A binder for this site on glutamyl-Q tRNA(Asp) synthetase from Eggerthellaceae had to accommodate a surface of mixed chemistry. Its helices and loops offered lysine, arginine and glutamate side chains, backbone groups available for hydrogen bonding, and a phenylalanine ring. Because burying a charged group means stripping away its water, each contact had to repay that cost. The structures and effects on binding described here all came from a prediction model, so they are plausible estimates and were never measured.

The target sequence, possibly a single domain of the enzyme, was: MTFDAAKSASPTVPVVGRFAPSPSGQLHAGNIFSALIAWLVARQANGCIVLRIEDLDPARCRAEYARDIMRDFKKLGFDWDEGPLFQSTRTQAYQEAFDQLRQRGLLYPCFCSRADIHAASAPHGGSVVYAGTCRNLAPDVVARRVHELAEIGRQPAWRVMVPDTVVSFTDRMQGVSTQNLKDTCGDFIVRRADGVFAYQLAVVIDDAAQGVTSVVRGVDLLESAARQQYLQDLLGLPHPAYAHVPLLVNATGRRLSKRDQDASLKRMLETYRFPEALIGHLSYLAGIIDTDEAVTPQELIAVANLDRLRGVSHITFS

The starting design, a 66-residue minibinder, was: MTLEEFFQKIYERIGDEEFKILRAKIHRVDRKLKKKYGENSPEYKEIEKKFDEIEEAMDRVLEENE

This is the structural model for those sequences.
Amino acid sequence: MTFDAAKSASPTVPVVGRFAPSPSGQLHAGNIFSALIAWLVARQANGCIVLRIEDLDPARCRAEYARDIMRDFKKLGFDWDEGPLFQSTRTQAYQEAFDQLRQRGLLYPCFCSRADIHAASAPHGGSVVYAGTCRNLAPDVVARRVHELAEIGRQPAWRVMVPDTVVSFTDRMQGVSTQNLKDTCGDFIVRRADGVFAYQLAVVIDDAAQGVTSVVRGVDLLESAARQQYLQDLLGLPHPAYAHVPLLVNATGRRLSKRDQDASLKRMLETYRFPEALIGHLSYLAGIIDTDEAVTPQELIAVANLDRLRGVSHITFS
Amino acid sequence: MTLEEFFQKIYERIGDEEFKILRAKIHRVDRKLKKKYGENSPEYKEIEKKFDEIEEAMDRVLEENE
Repeated sequence: MTFDAAKSASPTVPVVGRFAPSPSGQLHAGNIFSALIAWLVARQANGCIVLRIEDLDPARCRAEYARDIMRDFKKLGFDWDEGPLFQSTRTQAYQEAFDQLRQRGLLYPCFCSRADIHAASAPHGGSVVYAGTCRNLAPDVVARRVHELAEIGRQPAWRVMVPDTVVSFTDRMQGVSTQNLKDTCGDFIVRRADGVFAYQLAVVIDDAAQGVTSVVRGVDLLESAARQQYLQDLLGLPHPAYAHVPLLVNATGRRLSKRDQDASLKRMLETYRFPEALIGHLSYLAGIIDTDEAVTPQELIAVANLDRLRGVSHITFS
Repeated sequence: MTLEEFFQKIYERIGDEEFKILRAKIHRVDRKLKKKYGENSPEYKEIEKKFDEIEEAMDRVLEENE
């Protein structure tokens, strides 16, 4: 299947991509690469891009990071057509979906540790398979535990029940992805004990609300697709097309150093001088252009060959 | 007029997107010349100074129009 959206997509399905950064830090090279590919997928199809700021967790997210990210996108030439939509303003939508699932008996309260709660607020959080400790608590035990928490001004976290079933989809870059949800994640958190809604629920609701049809993101989020498709099915929401882009790794094929992983655009431009030089270098390393030269994203629309990312899980960043 | 004033007039005529394309094209020519002559050659050192002046002026225009 070619990656050209005009060749791969139905003529009746417009391409709506998105940038969905969490404002918990500065953009780094991996974020920039993922955003570039998301932008190219949309623009090569004459589609649009929406911006969402995923500021779900006020303890981790800062308004200055959201401003810095938008400034950096502008400097890189990654324009967007709608947004920003701030998830901190969306709690009513998440609550409505939560109530729907709870009324159907698909959620249960969880009294497990604080570490599970904090993990649920990040895209990579909740990778530990939950054993189901709270799933089958007797109703009187649940009522007692809820009452005990209420006496100290607290409430439980909430998990969605996952079935022992296989979820499959075809990722546009990585191919067929198959998971059994019970085996790979177990029942997962949809709302934390402090009232913060989990990434897995919020992303599904807001992709639908913004009309997103094309999700492009790092391959480190590939495991999330099964959980998200399950929530989409439960909520009667459409499945976007997914493309999971390669991770940037060092010359030995391992994770980038903390310094390189955390380098801001400003710091990278000390080496590259221009955003276009960084973009050209990343595009060359990814193999989507043949020459290591400065290019703008606009110029890449005509020349970038995204089909060369098919089956690629890692790109050496040097 | 100064080089910066000249590029500001270009920027106003062609806009942000085309100006960034122009900067990328200039940088590509600079790199081709660097590769052809070698970074430390007398031929490239003369050219390098002119390209640095051009690129710095273009950078200031983009910075001032953020």

The binder's second helix supplied most of the interface, lying along the target's Phe274, Glu276 and the stretch around Ala294, while its third helix reached the target's Arg273. Each variant carried one mutation and was compared with the best design so far.

The first variant, K32E, reversed the charge of the binder's Lys32, a second-helix residue with no lasting contact with the target. It was a poorer predicted binder and was dropped. The model found no reliable placement for it. No lost contact explained this, although a new negative charge may have been unwelcome in the neighborhood of the target's Glu293.

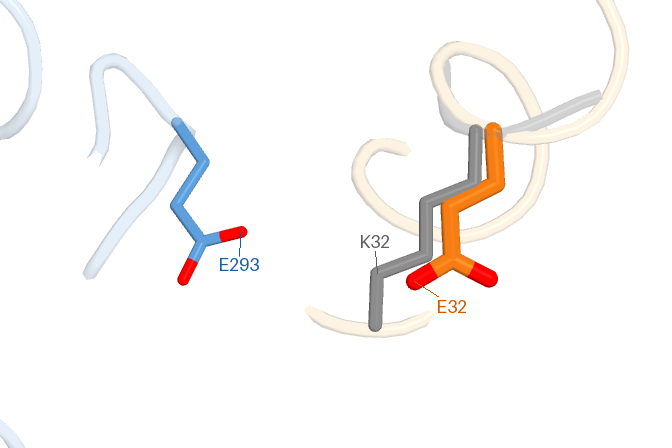
K32E is shown with the old side chain in gray, the new one in orange and the target's Glu293 in blue. Dashes in these pictures mark polar contacts in a single prediction; the description keeps to bonds found in a majority of the models.

A24M lengthened the binder's Ala24, which rested against the target's Glu276 and Ala294 from the second helix. This was computed to be strongly unfavorable, and alanine stayed. The complex no longer had a well-defined arrangement, perhaps because methionine needed more room than the gap allowed.

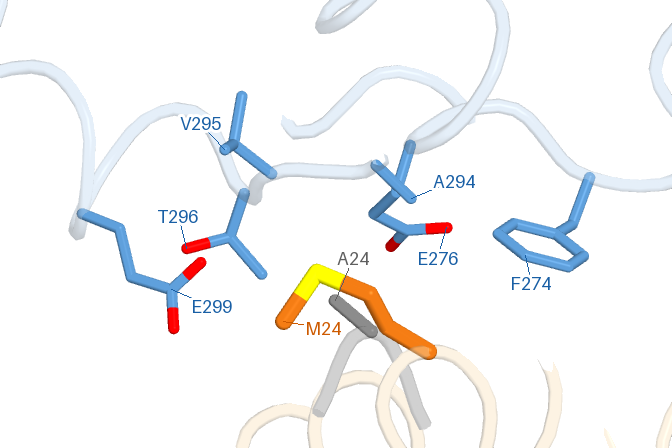
A24M is shown with the target's Phe274, Glu276, Ala294 and Glu299.

One helical turn earlier, the binder's Lys20 hydrogen-bonded to the backbone of the target's Lys74. The K20R variant was expected to enhance affinity and became the best design so far. Arginine bonded to the backbone of the target's Lys75 instead and formed a salt bridge with Glu276. Its broad guanidinium group, rich in hydrogen-bond donors, probably reached these partners more easily than lysine's amine could.

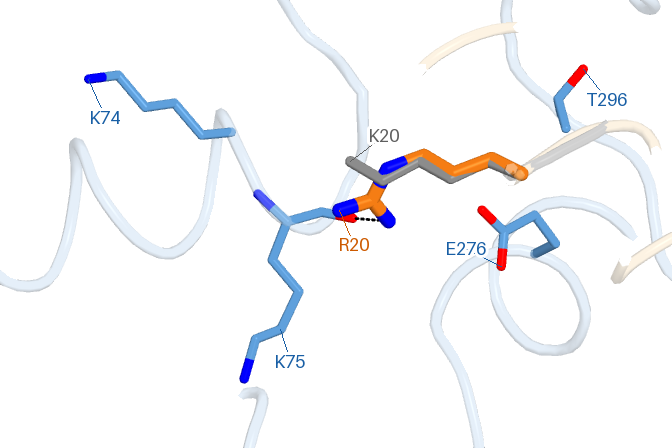
K20R is shown with the target's Lys74, Lys75 and Glu276.

On the third helix, E55Y replaced the binder's Glu55, which formed a salt bridge with the target's Arg273. The result was a better predicted binder, and the mutation was carried forward alongside K20R. Tyr55 lay against both Arg273 and Phe274 of the target. A flat ring can cover an arginine and a neighboring aromatic group, which may have been worth more than a salt bridge competing with water.

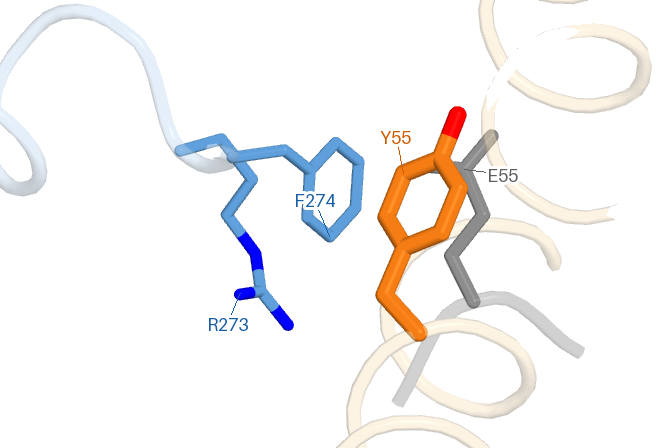
E55Y is shown with the target's Arg273 and Phe274.

R20E put an acid in place of the binder's Arg20, the partner of the target's Lys75 backbone and Glu276. It was expected to reduce affinity sharply and was discarded. No dependable binding mode emerged. Glutamate cannot donate a hydrogen bond to a backbone carbonyl, and it would likely have repelled Glu276.

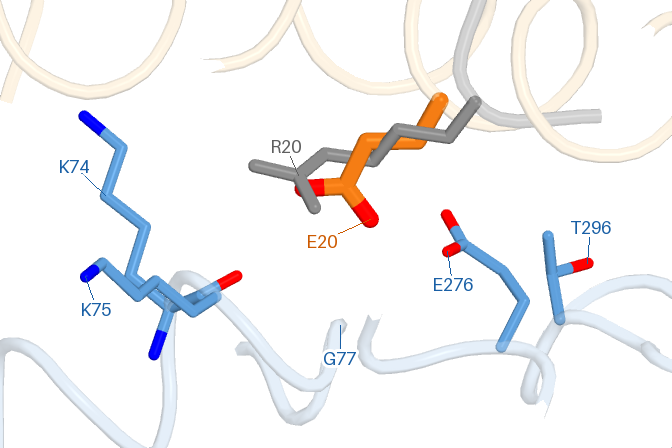
R20E is shown with the target's Lys74, Lys75 and Glu276.

Y55W enlarged the ring of the binder's Tyr55, which touched the target's Arg273 and Phe274. This variant was expected to be a much weaker binder, so tyrosine remained. Tryptophan reached Phe274 but not Arg273, while the binder's Ile21 picked up the target's Gln298. The larger ring may have fitted poorly, though these modest contact changes did not account for the size of the effect.

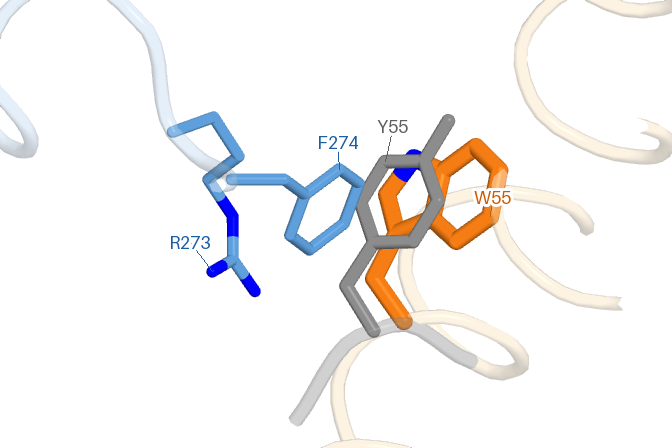
Y55W is shown with the target's Arg273 and Phe274.

In the second helix, the binder's Arg23 leaned on the target's Phe274 and paired with Glu276. R23M was computed to be highly unfavorable and was not kept. The model could not settle on how this variant would sit. Methionine preserved a long, flexible side chain without the charge, suggesting that nonpolar contact alone was insufficient here.

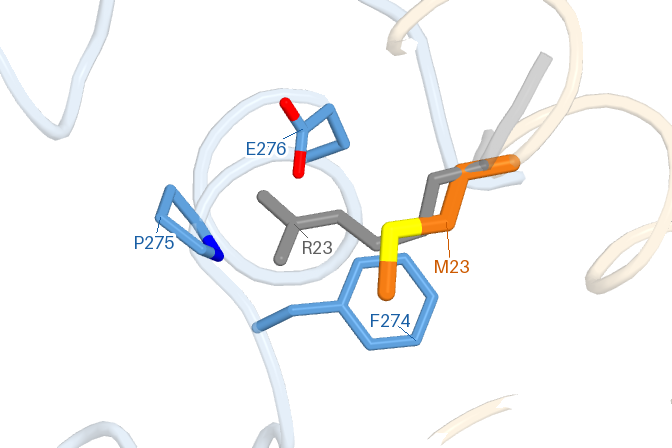
R23M is shown with the target's Phe274, Pro275 and Glu276.

Y55L exchanged the binder's Tyr55, lying against the target's Arg273 and Phe274, for an aliphatic residue. It was a poorer predicted binder and was set aside. Leucine retained Arg273 but lost Phe274. Its shorter, branched side chain presumably covered this surface less well than a flat ring.

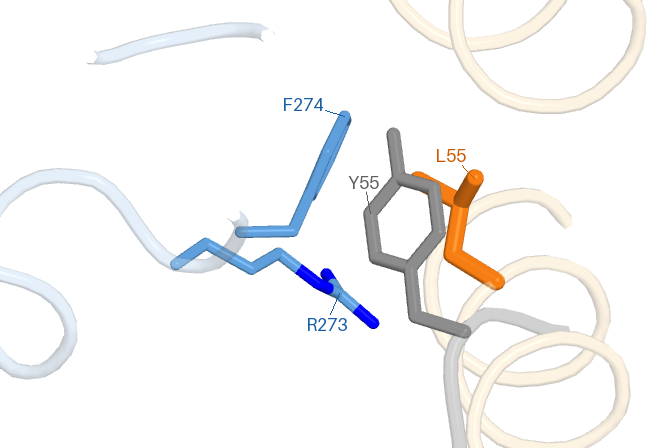
Y55L is shown with the target's Arg273 and Phe274.

H27Y changed the binder's His27, which sat against the target's Phe274 and Ala294 from the second helix. The mutation was computed to be favorable and joined K20R and E55Y in the best design so far. Tyrosine kept the same partners, and its larger, less polar ring probably filled the space between them better. Elsewhere, the binder's Ile21 gained contact with the target's Gln298, and Arg28 with Ala294. The binder's Arg20 lost its salt bridge to Glu276, and Ala24 its contact with Ala294.

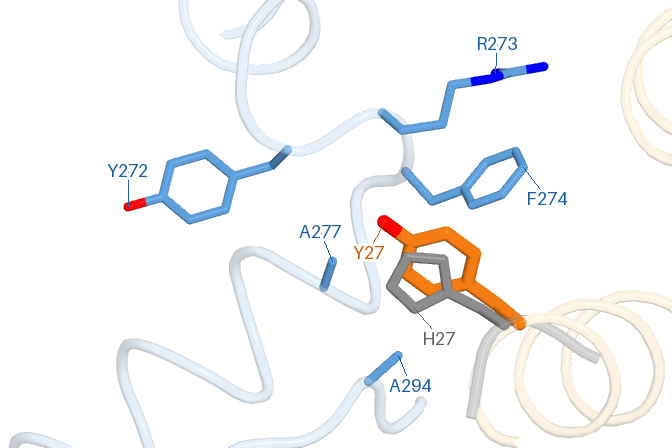
H27Y is shown with the target's Tyr272, Phe274, Ala277 and Ala294.

Y27N then substituted a small amide for the binder's Tyr27, the ring touching the target's Phe274 and Ala294. It was expected to reduce affinity, and tyrosine was retained. Asparagine still touched both residues, and the binder's Arg31 gained a salt bridge and a backbone hydrogen bond with the target's Asp292. However, the contacts just acquired by Ile21 and Arg28 disappeared. Having the same neighbors apparently mattered less than how much nonpolar surface met them.

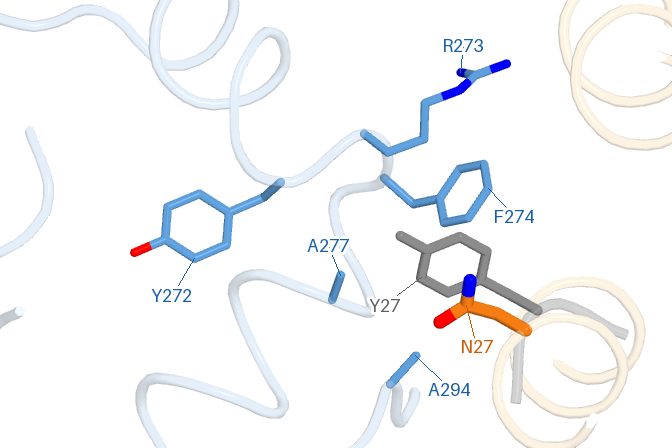
Y27N is shown with the target's Phe274, Ala277 and Ala294.

In the best design so far, the binder's Asp59 on the third helix formed a salt bridge with the target's Arg273. D59N, which removed the charge with little change in shape, gave a poorer predicted binder and was rejected. Asparagine only grazed the target's Phe274. The binder's Asp52 took over the salt bridge and Tyr55 touched Arg273, but this seemingly did not make up for the charge lost at position 59.

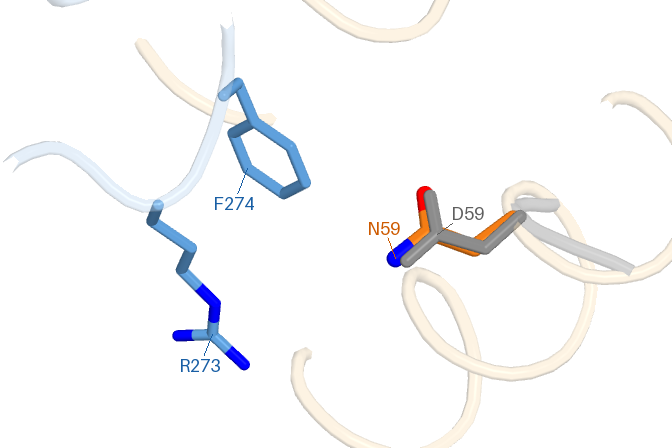
D59N is shown with the target's Arg273 and Phe274.

R28S shortened the binder's Arg28 on the second helix. This arginine lay along the target's Glu293 and Ala294, hydrogen-bonded to the Ala294 backbone and formed a salt bridge with Glu299. The variant was expected to be a far weaker binder, so Arg28 stayed. Serine scarcely reached Glu293 and Ala294, and the binder's Glu17 shifted its hydrogen bond from the target's Gln298 to Thr296. Serine probably lacked both the length and the charge to secure this loop.

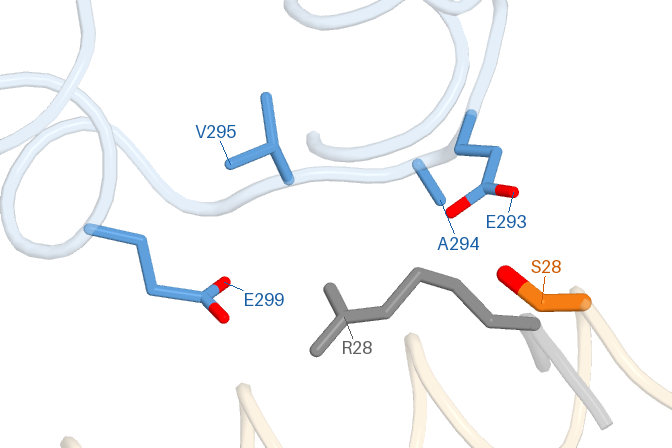
R28S is shown with the target's Glu293, Ala294 and Glu299.

A24K introduced a positive charge at the binder's Ala24, which now touched only the target's Glu276. It was expected to lower affinity greatly and was abandoned. Lysine did form a salt bridge with the target's Glu299 and touched Ala294, but the binder shifted position. Its Glu17 let go of the target's Gln298, and its Arg20 left the Lys75 backbone. New salt bridges, including others from the binder's Arg20 and Asp52, apparently could not offset the cost of fitting in a long side chain.

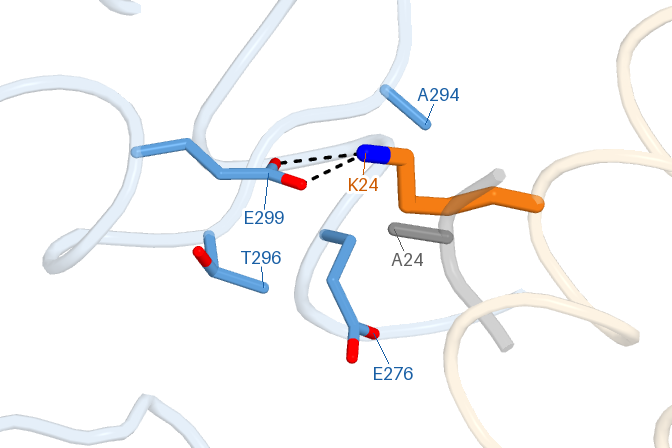
A24K is shown with the target's Glu276, Ala294 and Glu299.

Y55L was tried again, now with Tyr27 present and the binder's Tyr55 touching only the target's Phe274. It was computed to be unfavorable here too and was not adopted. Leucine kept the Phe274 contact this time, while the binder's Asp59 also touched that ring and Arg20 regained Glu276. The contacts did not explain the decline, but both backgrounds pointed to tyrosine's shape as the better fit.

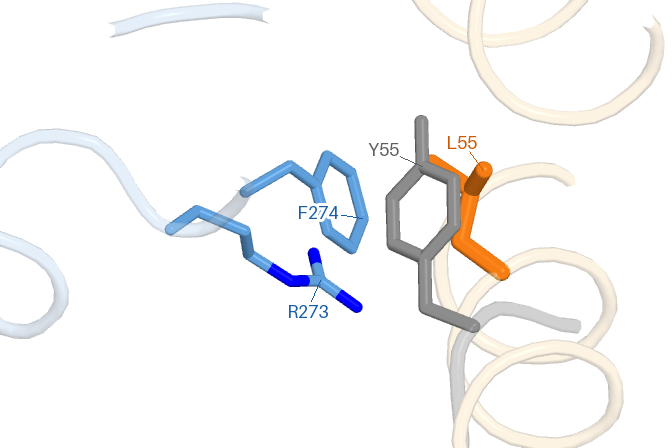
Y55L in the design containing Tyr27 is shown with the target's Arg273 and Phe274.

I21Y placed a ring at the binder's Ile21, a second-helix residue nestled against the target's Thr296, Gln298 and Glu299. Predicted affinity was essentially unchanged, and isoleucine was kept. Tyrosine touched Thr296 and Glu299 but not Gln298. The binder's Arg20 regained the target's Glu276, and Tyr27 traded Ala294 for Ala277. This position seemed to have room for extra bulk without profiting from it.

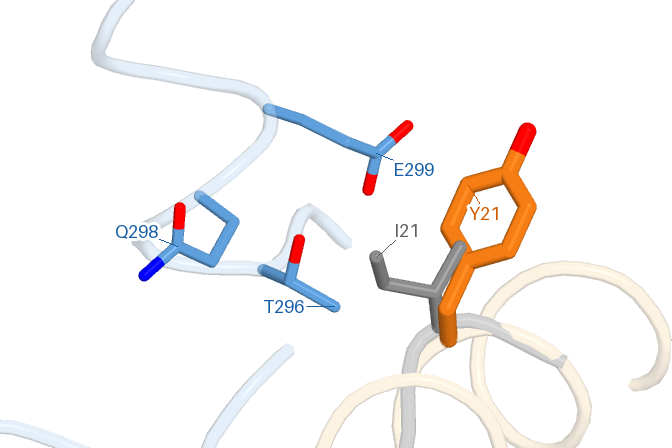
I21Y is shown with the target's Thr296, Gln298 and Glu299.

A24Y put the same ring at the binder's Ala24, next to the target's Glu276. It was a much poorer predicted binder and was discarded. The model gave no trustworthy arrangement for the pair. Methionine, lysine and tyrosine differ widely in chemistry, so their shared bulk was the likeliest cause.

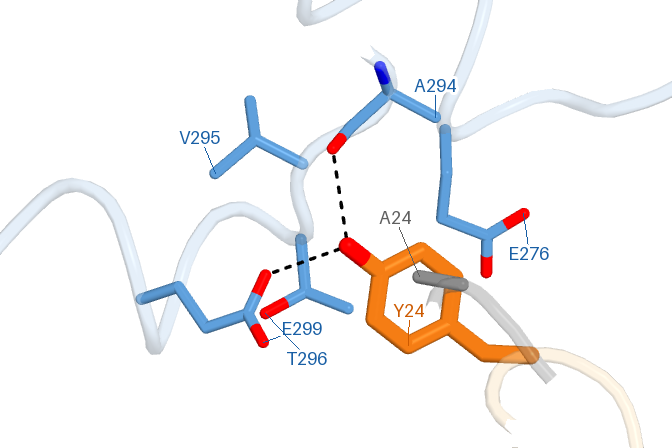
A24Y is shown with the target's Glu276, Ala294, Thr296 and Glu299.

R28H replaced the binder's Arg28, which engaged the target's Glu293, Ala294 and Glu299. This variant was expected to be a weaker binder, and arginine remained. Histidine rested on Glu293 but made neither the backbone hydrogen bond nor the salt bridge, and the binder's Ile21 lost the target's Thr296 and Gln298. Shorter and usually neutral, histidine probably could not reproduce arginine's polar interactions.

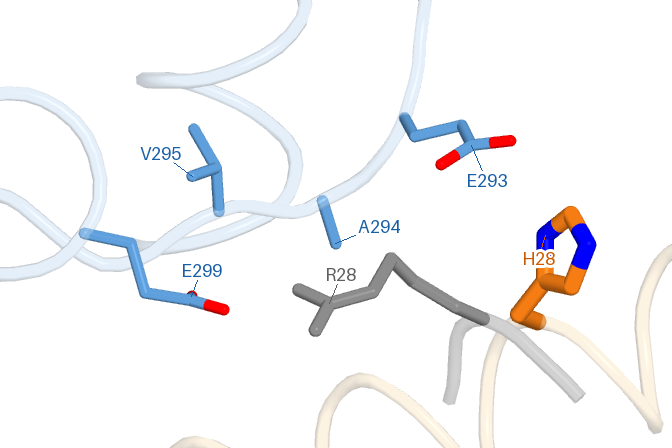
R28H is shown with the target's Glu293, Ala294 and Glu299.

The best design overall was K20R/H27Y/E55Y. It was expected to be a far stronger binder than the starting design, and its modelled interface was well defined.

Its sequence was: MTLEEFFQKIYERIGDEEFRILRAKIYRVDRKLKKKYGENSPEYKEIEKKFDEIYEAMDRVLEENE

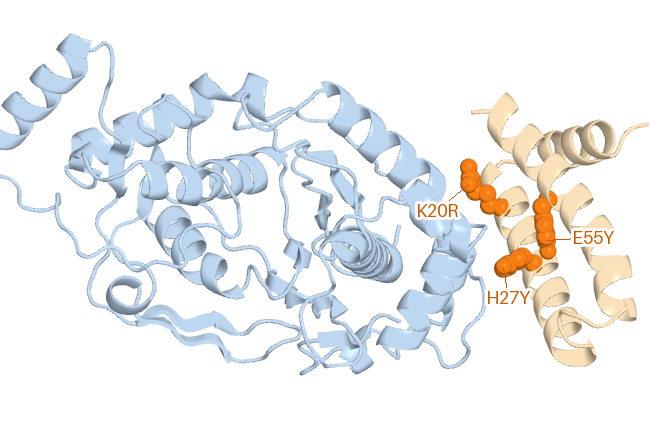
The whole final complex is shown with the target in pale blue, the binder in pale orange and the side chains that differ from the start as orange spheres.

Taken together, the predictions favored a binder that surrounded the target's Phe274 with suitably sized rings and matched the charges nearby. Tyrosine was preferred at binder position 27, over histidine or asparagine, and at position 55, over glutamate, leucine or tryptophan. Arginine was preferred at binder position 20 to reach the target's Lys75 backbone, at 23 to engage Phe274 and Glu276, and at 28 to hold the Ala294 backbone and Glu299. The binder's Asp59 supplied the negative charge for the target's Arg273. Near the target's Gln298, the binder's Glu17 contributed a hydrogen bond that was never tested directly, and position 21 accepted isoleucine or tyrosine.

The predictions argued against bulky replacements for the binder's Ala24, against acids at positions 20 and 32, and against giving up the charges at 23, 28 and 59. They favored a small residue where the helix approached the target closely, with long basic side chains and tyrosine rings reaching out around it.